Target, hydrogenase maturation factor HypA from Thermoanaerobaculaceae: MHETSIALEILKTSETVLAQHGGSRILRVKVAVGELSAVEPELLRYAWEAVTVGGPAEGSRLEVDFLPARQFCPTCGPVARAPGAWVPLCLSCGAPLLVEGGNELDLVQVEFEVDGEKP

Starting binder, a nanobody (VHH): EVQLAESGGGLVEPGGSLRLSCAASGRDVRIDRMGWGRQAPGKQRELVATITIGGITDYVDSVKGRFTISRDNAKNTVYLQMNSLKPEDTAVYYCNADWWSGKRYTLFSWGQGTQVTVSS

Co-folded model of the target and the binder:
């Protein structure tokens, strides 16, 4: 499953961060997911529950921030669009529209617990 | 939670300079390491510079000698002085902070970003 492979990548990065900072347990992970990433947030959450079993992230929450793509004309500027609606050509000048954003798959935040308070 | 407020972005010619600043605030939190990252169009976000509460700095190689990070611990504010700017420095620049709340440590708390554009 596409979401399972992505969840494993997020987990690997999060566990590396945990180890580098001496954490004992991951409590929450936040990711940014672009509209064009072909990632379903609900399926990603289910995959996260599965891949975290038995490890320091078991029981943690995966929070997903959805980031829409934007379209713009290099000459005329940004084009308003509804989510999911795609316009191939600029209505003003007929040029093909460019796409910005929407391919995000970024680790935004990791919250973890340590044994004892750090300075 | 921590709120991060960036400022100082803009349009600048190659060779020019900008100074970014970012104030961190939050109830019942201790701000620890602060830093700056950036994301250029079509690229992944990269960490640019960090500074510990004790003043220890670290930079990505591409900005060493050109960028200087500093902080004011009394204000929980971090600054990025960017000199000798190049077109490849064009990106949205994000403030980040690590912070404590009790026994919990949060990494990569990122701000909303400020656009820096370097063009001739």
């Amino acid at each position: 499953m596409h979401e399972t492979s992505i969840a494993l990548e997020i987990l690997k990065t999060s566990e590396t961060v945990l180890a580098q900072h001496g954490g004992s347990r991951i409590l929450r992970v936040k990711v940014a997911v672009g509209e064009l990433s072909a990632v379903e947030p609900e399926l990603l959450r289910y995959a996260w529950e599965a891949v975290t079993v038995g490890g320091p992230a078991e029981g943690s929450r995966l929070e997903v921030d959805f980031l829409p793509a934007r379209q713009f004309c290099p000459t005329c500027g940004p084009v308003a669009r509804a989510p999911g609606a795609w316009v191939p050509l600029c209505l003003s000048c007929g040029a093909p529209l460019l796409v910005e954003g929407g391919n995000e798959l970024d680790l935004v935040q990791v919250e973890f617990e340590v044994d004892g308070e750090k300075p | 939670e921590v709120q991060l407020a960036e400022s100082g972005g803009g349009l600048v010619e190659p060779g020019g300079s900008l100074r970014l600043s970012c104030a961190a605030s939050g109830r019942d939190v201790r701000i620890d390491r602060m830093g700056w990252g950036r994301q250029a169009p079509g690229k992944q976000r990269e960490l640019v510079a960090t500074i510990t509460i004790g003043g220890i700095t670290d930079y990505v190689d591409s900005v060493k000698g050109r960028f200087t990070i500093s902080r004011d611990n009394a204000k929980n504010t971090v600054y990025l002085q960017m000199n000798s700017l190049k077109p490849e420095d064009t990106a949205v620049y994000y403030c980040n902070a690590d912070w404590w709340s009790g026994k919990r440590y949060t990494l990569f708390s990122w701000g909303q970003g400020t656009q820096v554009t370097v063009s001739s």

The site on HypA spans a helix face (including Val17 and His21), strand residues (Leu27, Arg28, Lys30 and Leu107 through Glu113) and the tail from Val114 to Pro119. The starting nanobody lays its CDR3 loop along the last strand, pairing backbone with backbone. Numbering is sequential along each chain, with no antibody scheme.

All structures and binding effects here are computed, not measured. Each trial makes swaps in the template, the leading binder at that point, and is compared with it.

## Trial 1

p.Arg33Asn + p.Tyr105Phe underperforms in silico. Binder Arg33 has no steady contact, while Tyr105 rests against target Phe112 and pairs with its backbone. Phenylalanine keeps the ring, yet the variant has no reliable placement, and the contacts do not say why.

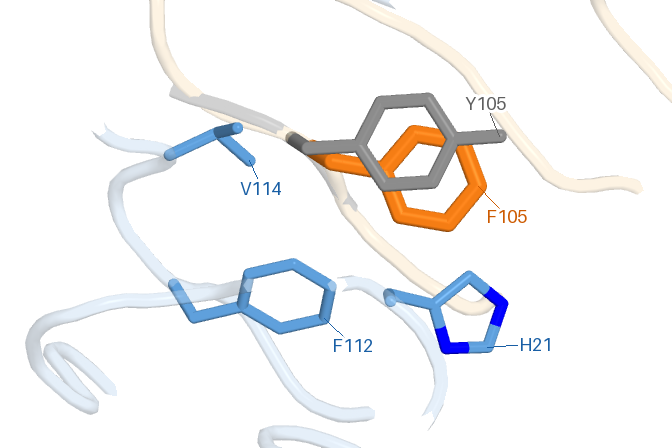
p.Tyr105Phe near target His21, Phe112 and Val114, with the old side chain gray, the new one orange and target residues blue. Only one of the repeated predictions is pictured each time, with dashes for its possible hydrogen bonds; the text goes by what most predictions agree on, which may be fewer bonds.

## Trial 2

With p.Arg33Ile + p.Tyr105Phe + p.Leu107Gly, predicted affinity is much lower. Binder Leu107 sits against target Val17, His21 and Phe112 and pairs with the Val110 backbone. Glycine removes that hydrophobic side chain, which may be costly in this arrangement, though no dependable pose emerges to check.

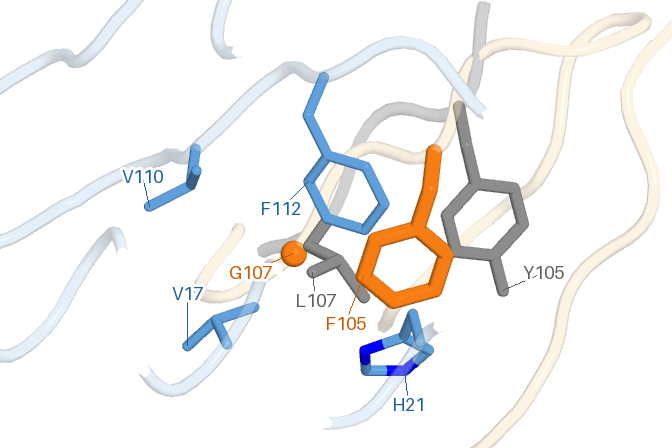
p.Tyr105Phe + p.Leu107Gly with target Val17, His21, Val110 and Phe112.

## Trial 3

Predicted binding is weaker for p.Tyr105Arg + p.Thr106Val. A charged chain replaces the ring beside target Phe112, and the threonine against target Gln109 loses its hydroxyl. The pose is too uncertain to show which matters.

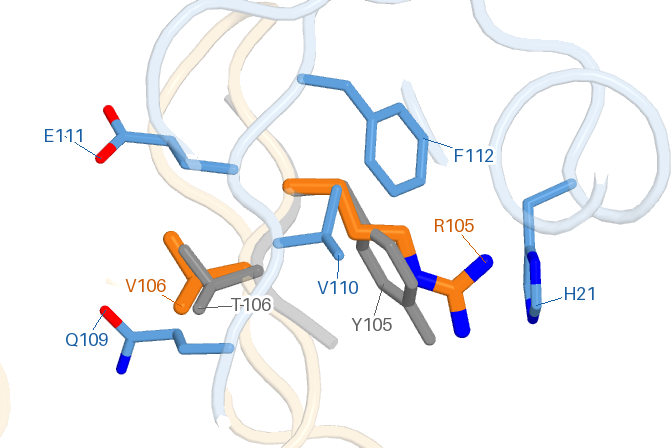
p.Tyr105Arg + p.Thr106Val with target His21 and Gln109 through Phe112.

## Trial 4

p.Tyr105Asp + p.Leu107Arg + p.Phe108Asn is predicted to be severely damaging. The binder side chains covering target Val17 and Phe112 all become polar or charged. No trustworthy pose results, plausibly because that nonpolar patch loses its partners.

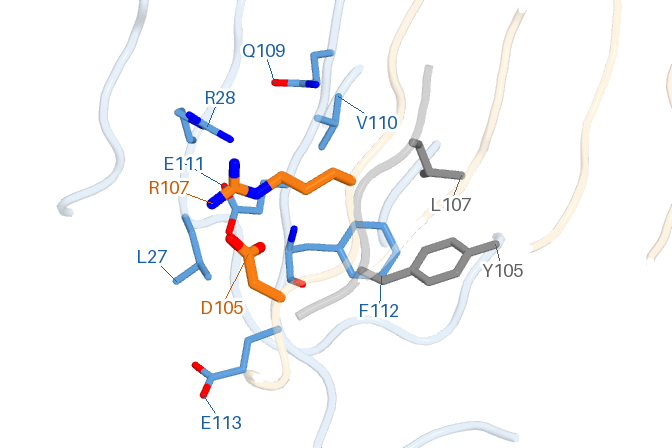
p.Leu107Arg + p.Tyr105Asp laid onto the earlier design's pose, with target Leu27, Arg28 and Gln109 through Glu113.

## Trial 5

p.Tyr105Val + p.Phe108Ser is predicted to be tolerated, with little change. Binder Val105 keeps both the side-chain and backbone contacts with target Phe112, so a ring appears unnecessary there. Binder Ser108 trades contact with target Val17 for hydrogen bonds to Val108 and Gln109. The pose shifts, and binder Trp100 and Trp110 leave target Val114 and Val108, respectively. The template stays.

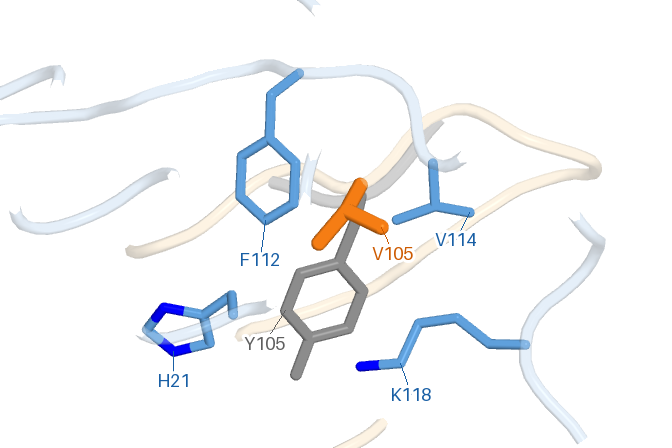
p.Tyr105Val with target His21, Phe112, Val114 and Lys118.

## Trial 6

p.Arg104Gly + p.Thr106Pro underperforms badly in silico, and its placement is uncertain. Glycine gives up a salt bridge to target Glu111 and contact with Leu27. Proline, replacing the threonine against target Gln109, lacks a backbone NH and may distort the paired strand.

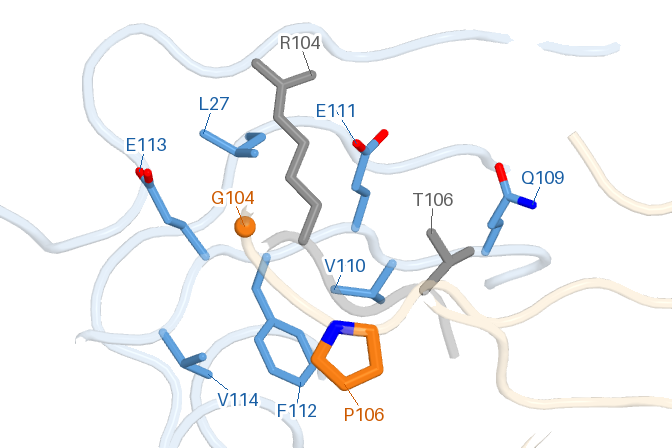
p.Thr106Pro + p.Arg104Gly laid onto the earlier design's pose, with target Leu27 and Gln109 through Val114.

## Trial 7

p.Tyr105Glu + p.Thr106Leu is predicted to bind far more tightly and becomes the template. The loop slips by one residue. Binder Leu106 leaves target Gln109, takes over the backbone pairing with Phe112, and lies against Phe112 and Val114. Binder Glu105 turns toward target Leu27, close to the like-charged Glu113.

Binder Arg104 exchanges its salt bridge with target Glu111 for one with Glu117. Binder Leu107 moves to target Gln109 and Glu111, while binder Arg33 and Asp98 reach target His21. Since strand side chains alternate faces, leucine at 106 may favor this register by offering the nonpolar patch a better partner, but neither swap is tested alone.

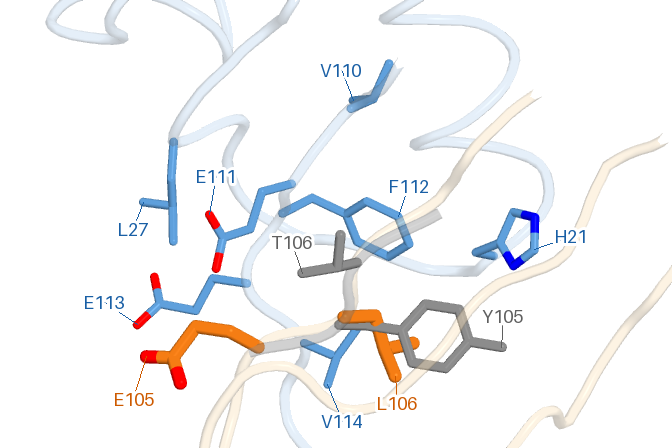
p.Tyr105Glu + p.Thr106Leu with target His21, Leu27 and Val110 through Val114.

## Trial 8

For p.Gly102Arg + p.Arg104Tyr, predicted affinity is far lower. Binder Tyr104 keeps the backbone bond to target Val114 but lies against Gly116, losing the Glu117 salt bridge. Binder Arg102 only grazes target Glu111, as glycine did Lys118. Binder Trp100 also loses target Pro119, and binder Lys103 its backbone bond to target Lys118, suggesting a looser hold on the tail.

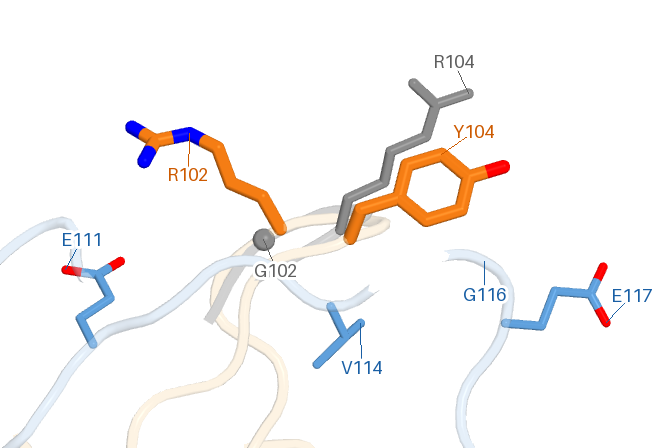
p.Arg104Tyr + p.Gly102Arg with target Glu111, Val114, Gly116 and Glu117.

## Trial 9

p.Arg33Tyr + p.Leu106Thr is predicted to bind much more weakly. Binder Tyr33 meets target His21 as arginine did. Binder Thr106 keeps target Phe112 and gains a hydrogen bond to Lys118, but loses Val114. Binder Trp100 leaves target Val114 and Glu117, and the Glu117 salt bridge goes too. The smaller, polar threonine may support this cluster poorly.

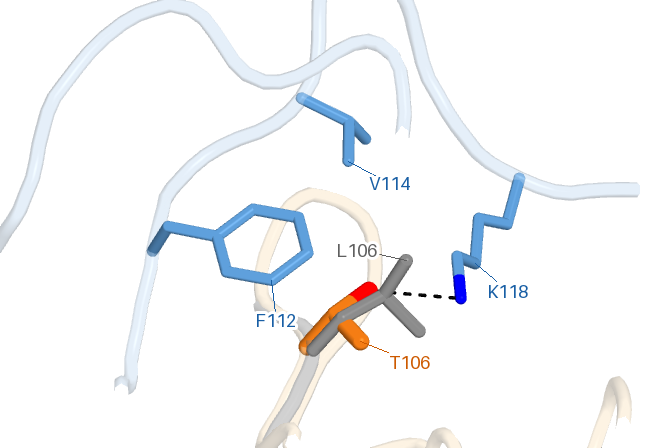
p.Leu106Thr with target Phe112, Val114 and Lys118.

## Trial 10

p.Arg30Asp + p.Arg104Lys + p.Leu107Gly performs about like the template in silico and is not kept. Binder Lys104 still touches target Glu117 but forms no salt bridge, and Gly107 gives up the packing against target Gln109 and Glu111. New salt bridges, from binder Asp30 to target Lys118 and binder Glu1 to target Lys30, may compensate. Unlike in trial 2, the deleted leucine faces polar residues, which could make it more expendable.

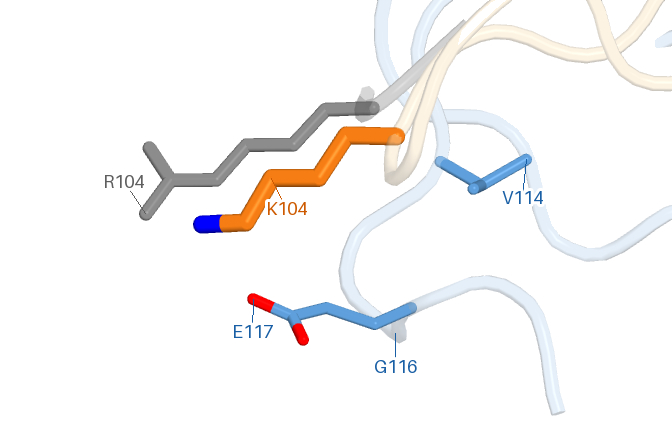
p.Arg104Lys with target Val114, Gly116 and Glu117.

## Trial 11

Predicted binding is much weaker with p.Trp100Arg + p.Arg104Thr. The broad ring of binder Trp100 spans target Val114, Glu117, Lys118 and Pro119, whereas arginine reaches only Lys118. Binder Thr104 keeps the backbone bond to target Val114 but loses Glu117. Both swaps strip contacts from the tail, so the cost cannot be divided between them.

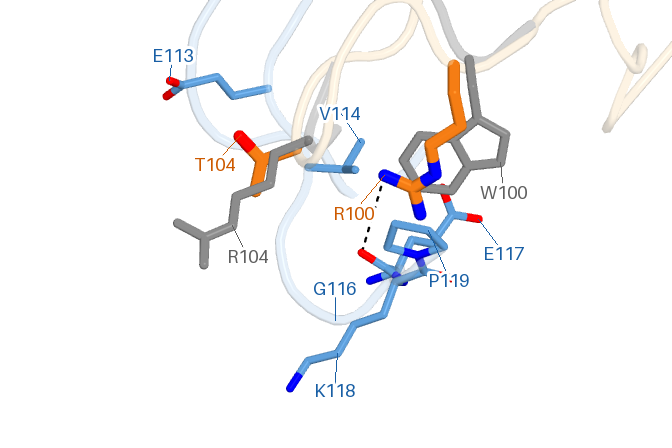
p.Trp100Arg + p.Arg104Thr with target Glu113, Val114 and Gly116 through Pro119.

## Trial 12

p.Asp98Leu + p.Ser109Asn outperforms the template in silico and replaces it. Binder Leu98 gives up aspartate's hydrogen bond to target His21 but nestles against both His21 and Phe112, adding nonpolar surface beside the rings. Where serine made only slight contact, binder Asn109 hydrogen-bonds to target Gln109 and rests against it. Either change could supply the gain.

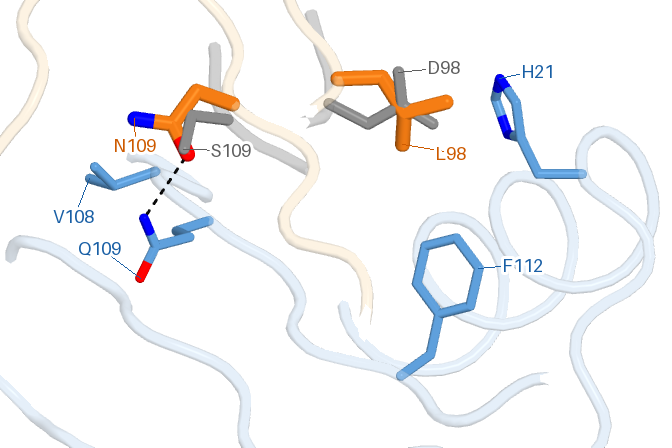
p.Asp98Leu + p.Ser109Asn with target His21, Val108, Gln109 and Phe112.

## Trial 13

p.Glu105Phe + p.Leu106Thr is predicted to be highly damaging, and no convincing pose is found. Phenylalanine removes the like charge near target Glu113, but threonine again replaces the leucine against Phe112. The pair resembles the starting residues and may undermine the shifted register.

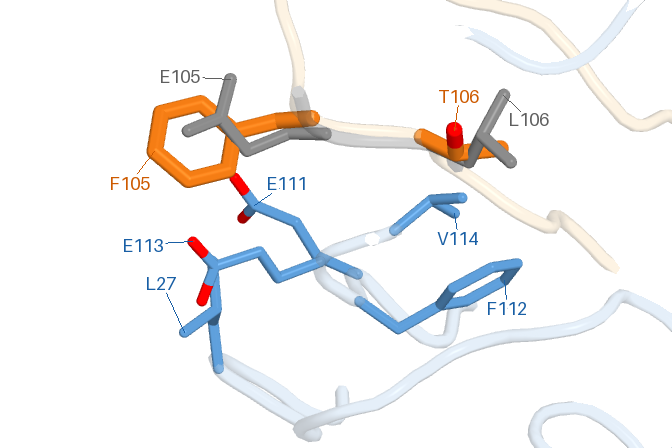
p.Leu106Thr + p.Glu105Phe with target Leu27 and Glu111 through Val114.

## Trial 14

Predicted affinity is lower for p.Arg104Lys + p.Leu106Ile + p.Asn109Asp. Binder Ile106 holds target Phe112 and adds Val114, and Asp109 keeps asparagine's contacts with target Gln109. However, binder Lys104 again lacks the Glu117 salt bridge, and binder Leu98 loses target Phe112. These losses may explain why such conservative swaps fall short.

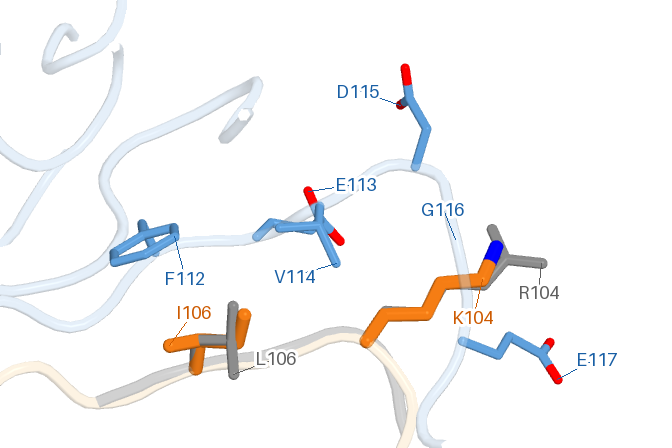
p.Arg104Lys + p.Leu106Ile with target Phe112 through Glu117.

## Trial 15

p.Leu98Tyr + p.Gly102His underperforms by a wide margin in silico. Tyrosine may be too bulky for leucine's place against target His21 and Phe112. Histidine replaces a glycine that merely brushes target Lys118 but may help the loop turn. Without a reliable pose, both explanations remain tentative.

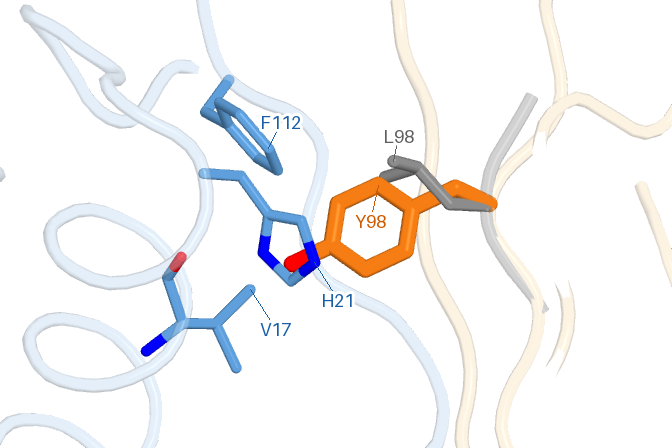
p.Leu98Tyr laid onto the earlier design's pose, with target Val17, His21 and Phe112.

## Trial 16

p.Glu105Tyr + p.Phe108Leu is predicted to bind more weakly. Binder Tyr105 replaces the like-charge pairing with packing against target Leu27 and Glu113, which looks favorable. Binder Leu108 keeps target Val17 and the Val110 backbone bond but loses His21, while binder Trp110 loses target Thr13. Thinner coverage of the helix is a plausible cause.

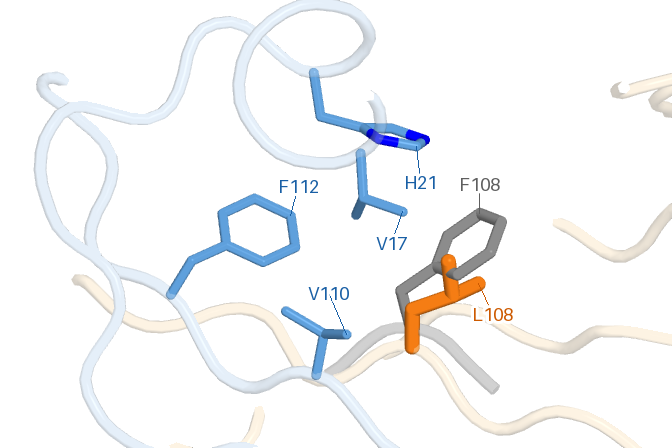
p.Phe108Leu with target Val17, His21, Val110 and Phe112.

## Trial 17

With p.Leu106Thr + p.Asn109Ser, predicted binding is far weaker. Binder Thr106 retains target Phe112, and Ser109 keeps a hydrogen bond to target Gln109 without the packing. The larger change is indirect: binder Trp100 loses target Val114, Glu117 and Pro119. This echoes trial 9 and points toward the shared threonine.

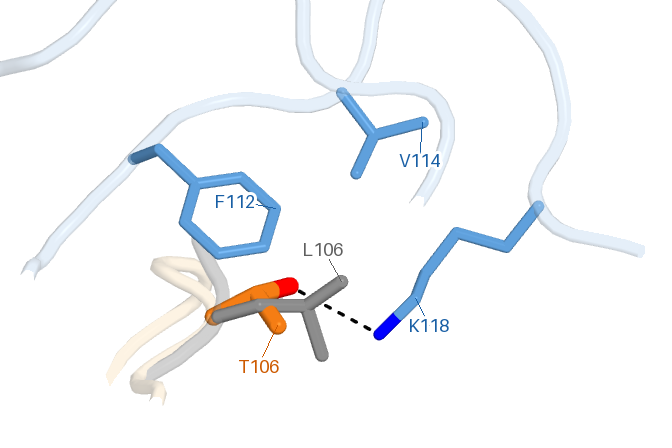
p.Leu106Thr with target Phe112, Val114 and Lys118.

## Trial 18

p.Arg33Glu + p.Leu107Ile + p.Asn109Ser is predicted to be advantageous and becomes the template. Binder Ile107 keeps leucine's contacts with target Gln109 and Glu111, and its branched side chain generally suits strands. Binder Ser109 rests against target Gln109 and hydrogen-bonds to the Val108 backbone, while binder Trp110 gains both residues. Binder Glu33, replacing an arginine with no steady contact, just skims target His21. No swap can take sole credit, but serine at 109 now looks an unlikely cause of the loss in trial 17.

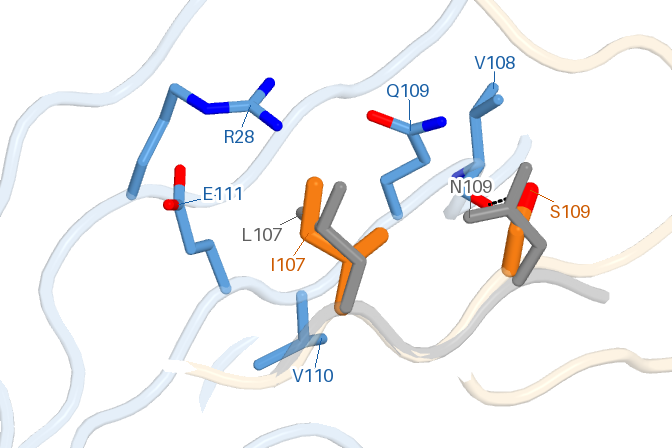
p.Leu107Ile + p.Asn109Ser with target Arg28 and Val108 through Glu111.

## The resulting design

The best design overall comes from trial 18: EVQLAESGGGLVEPGGSLRLSCAASGRDVRIDEMGWGRQAPGKQRELVATITIGGITDYVDSVKGRFTISRDNAKNTVYLQMNSLKPEDTAVYYCNALWWSGKRELIFSWGQGTQVTVSS

It carries p.Arg33Glu + p.Asp98Leu + p.Tyr105Glu + p.Thr106Leu + p.Leu107Ile. It far outperforms the starting nanobody in silico, and its interface is modelled with confidence.

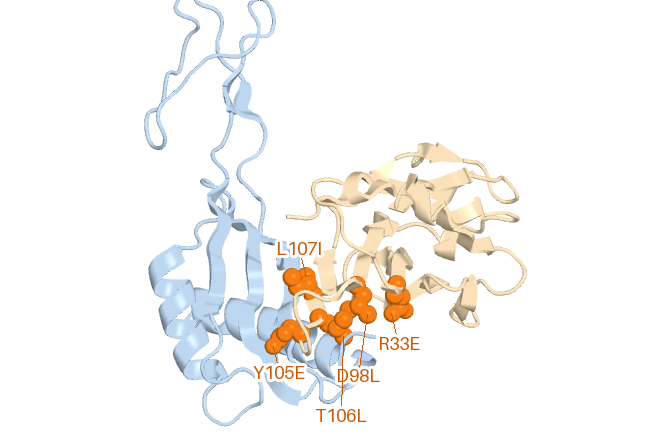
The whole final complex, with the target pale blue, the binder pale orange and side chains that differ from the start as orange spheres.

## What HypA wants from a binder

The predictions favor an extended strand, with binder residues 104, 106, 108 and 110 pairing with the backbone of target Val114, Phe112, Val110 and Val108, respectively. Its face toward the helix should be hydrophobic. Binder Leu106 covers target Phe112 and Val114, Phe108 covers Val17 and His21, and Trp110 bridges helix and strand. Binder Leu98 adds a medium-sized aliphatic contact with target His21 and Phe112.

At the target's tail, the predictions favor a broad aromatic at binder position 100 and arginine at 104 to reach target Glu117. The strand's other face appears more forgiving: binder Glu105 is accommodated despite nearby target Glu113, with isoleucine at 107 and a small hydrogen-bonding residue at 109.

The swaps to avoid, all judged in combination with others, are threonine or proline at binder position 106, loss of Trp100, uncharged residues at 104, tyrosine at 98 and bulky replacements for Gly102. Each appears only in variants with much weaker predicted binding.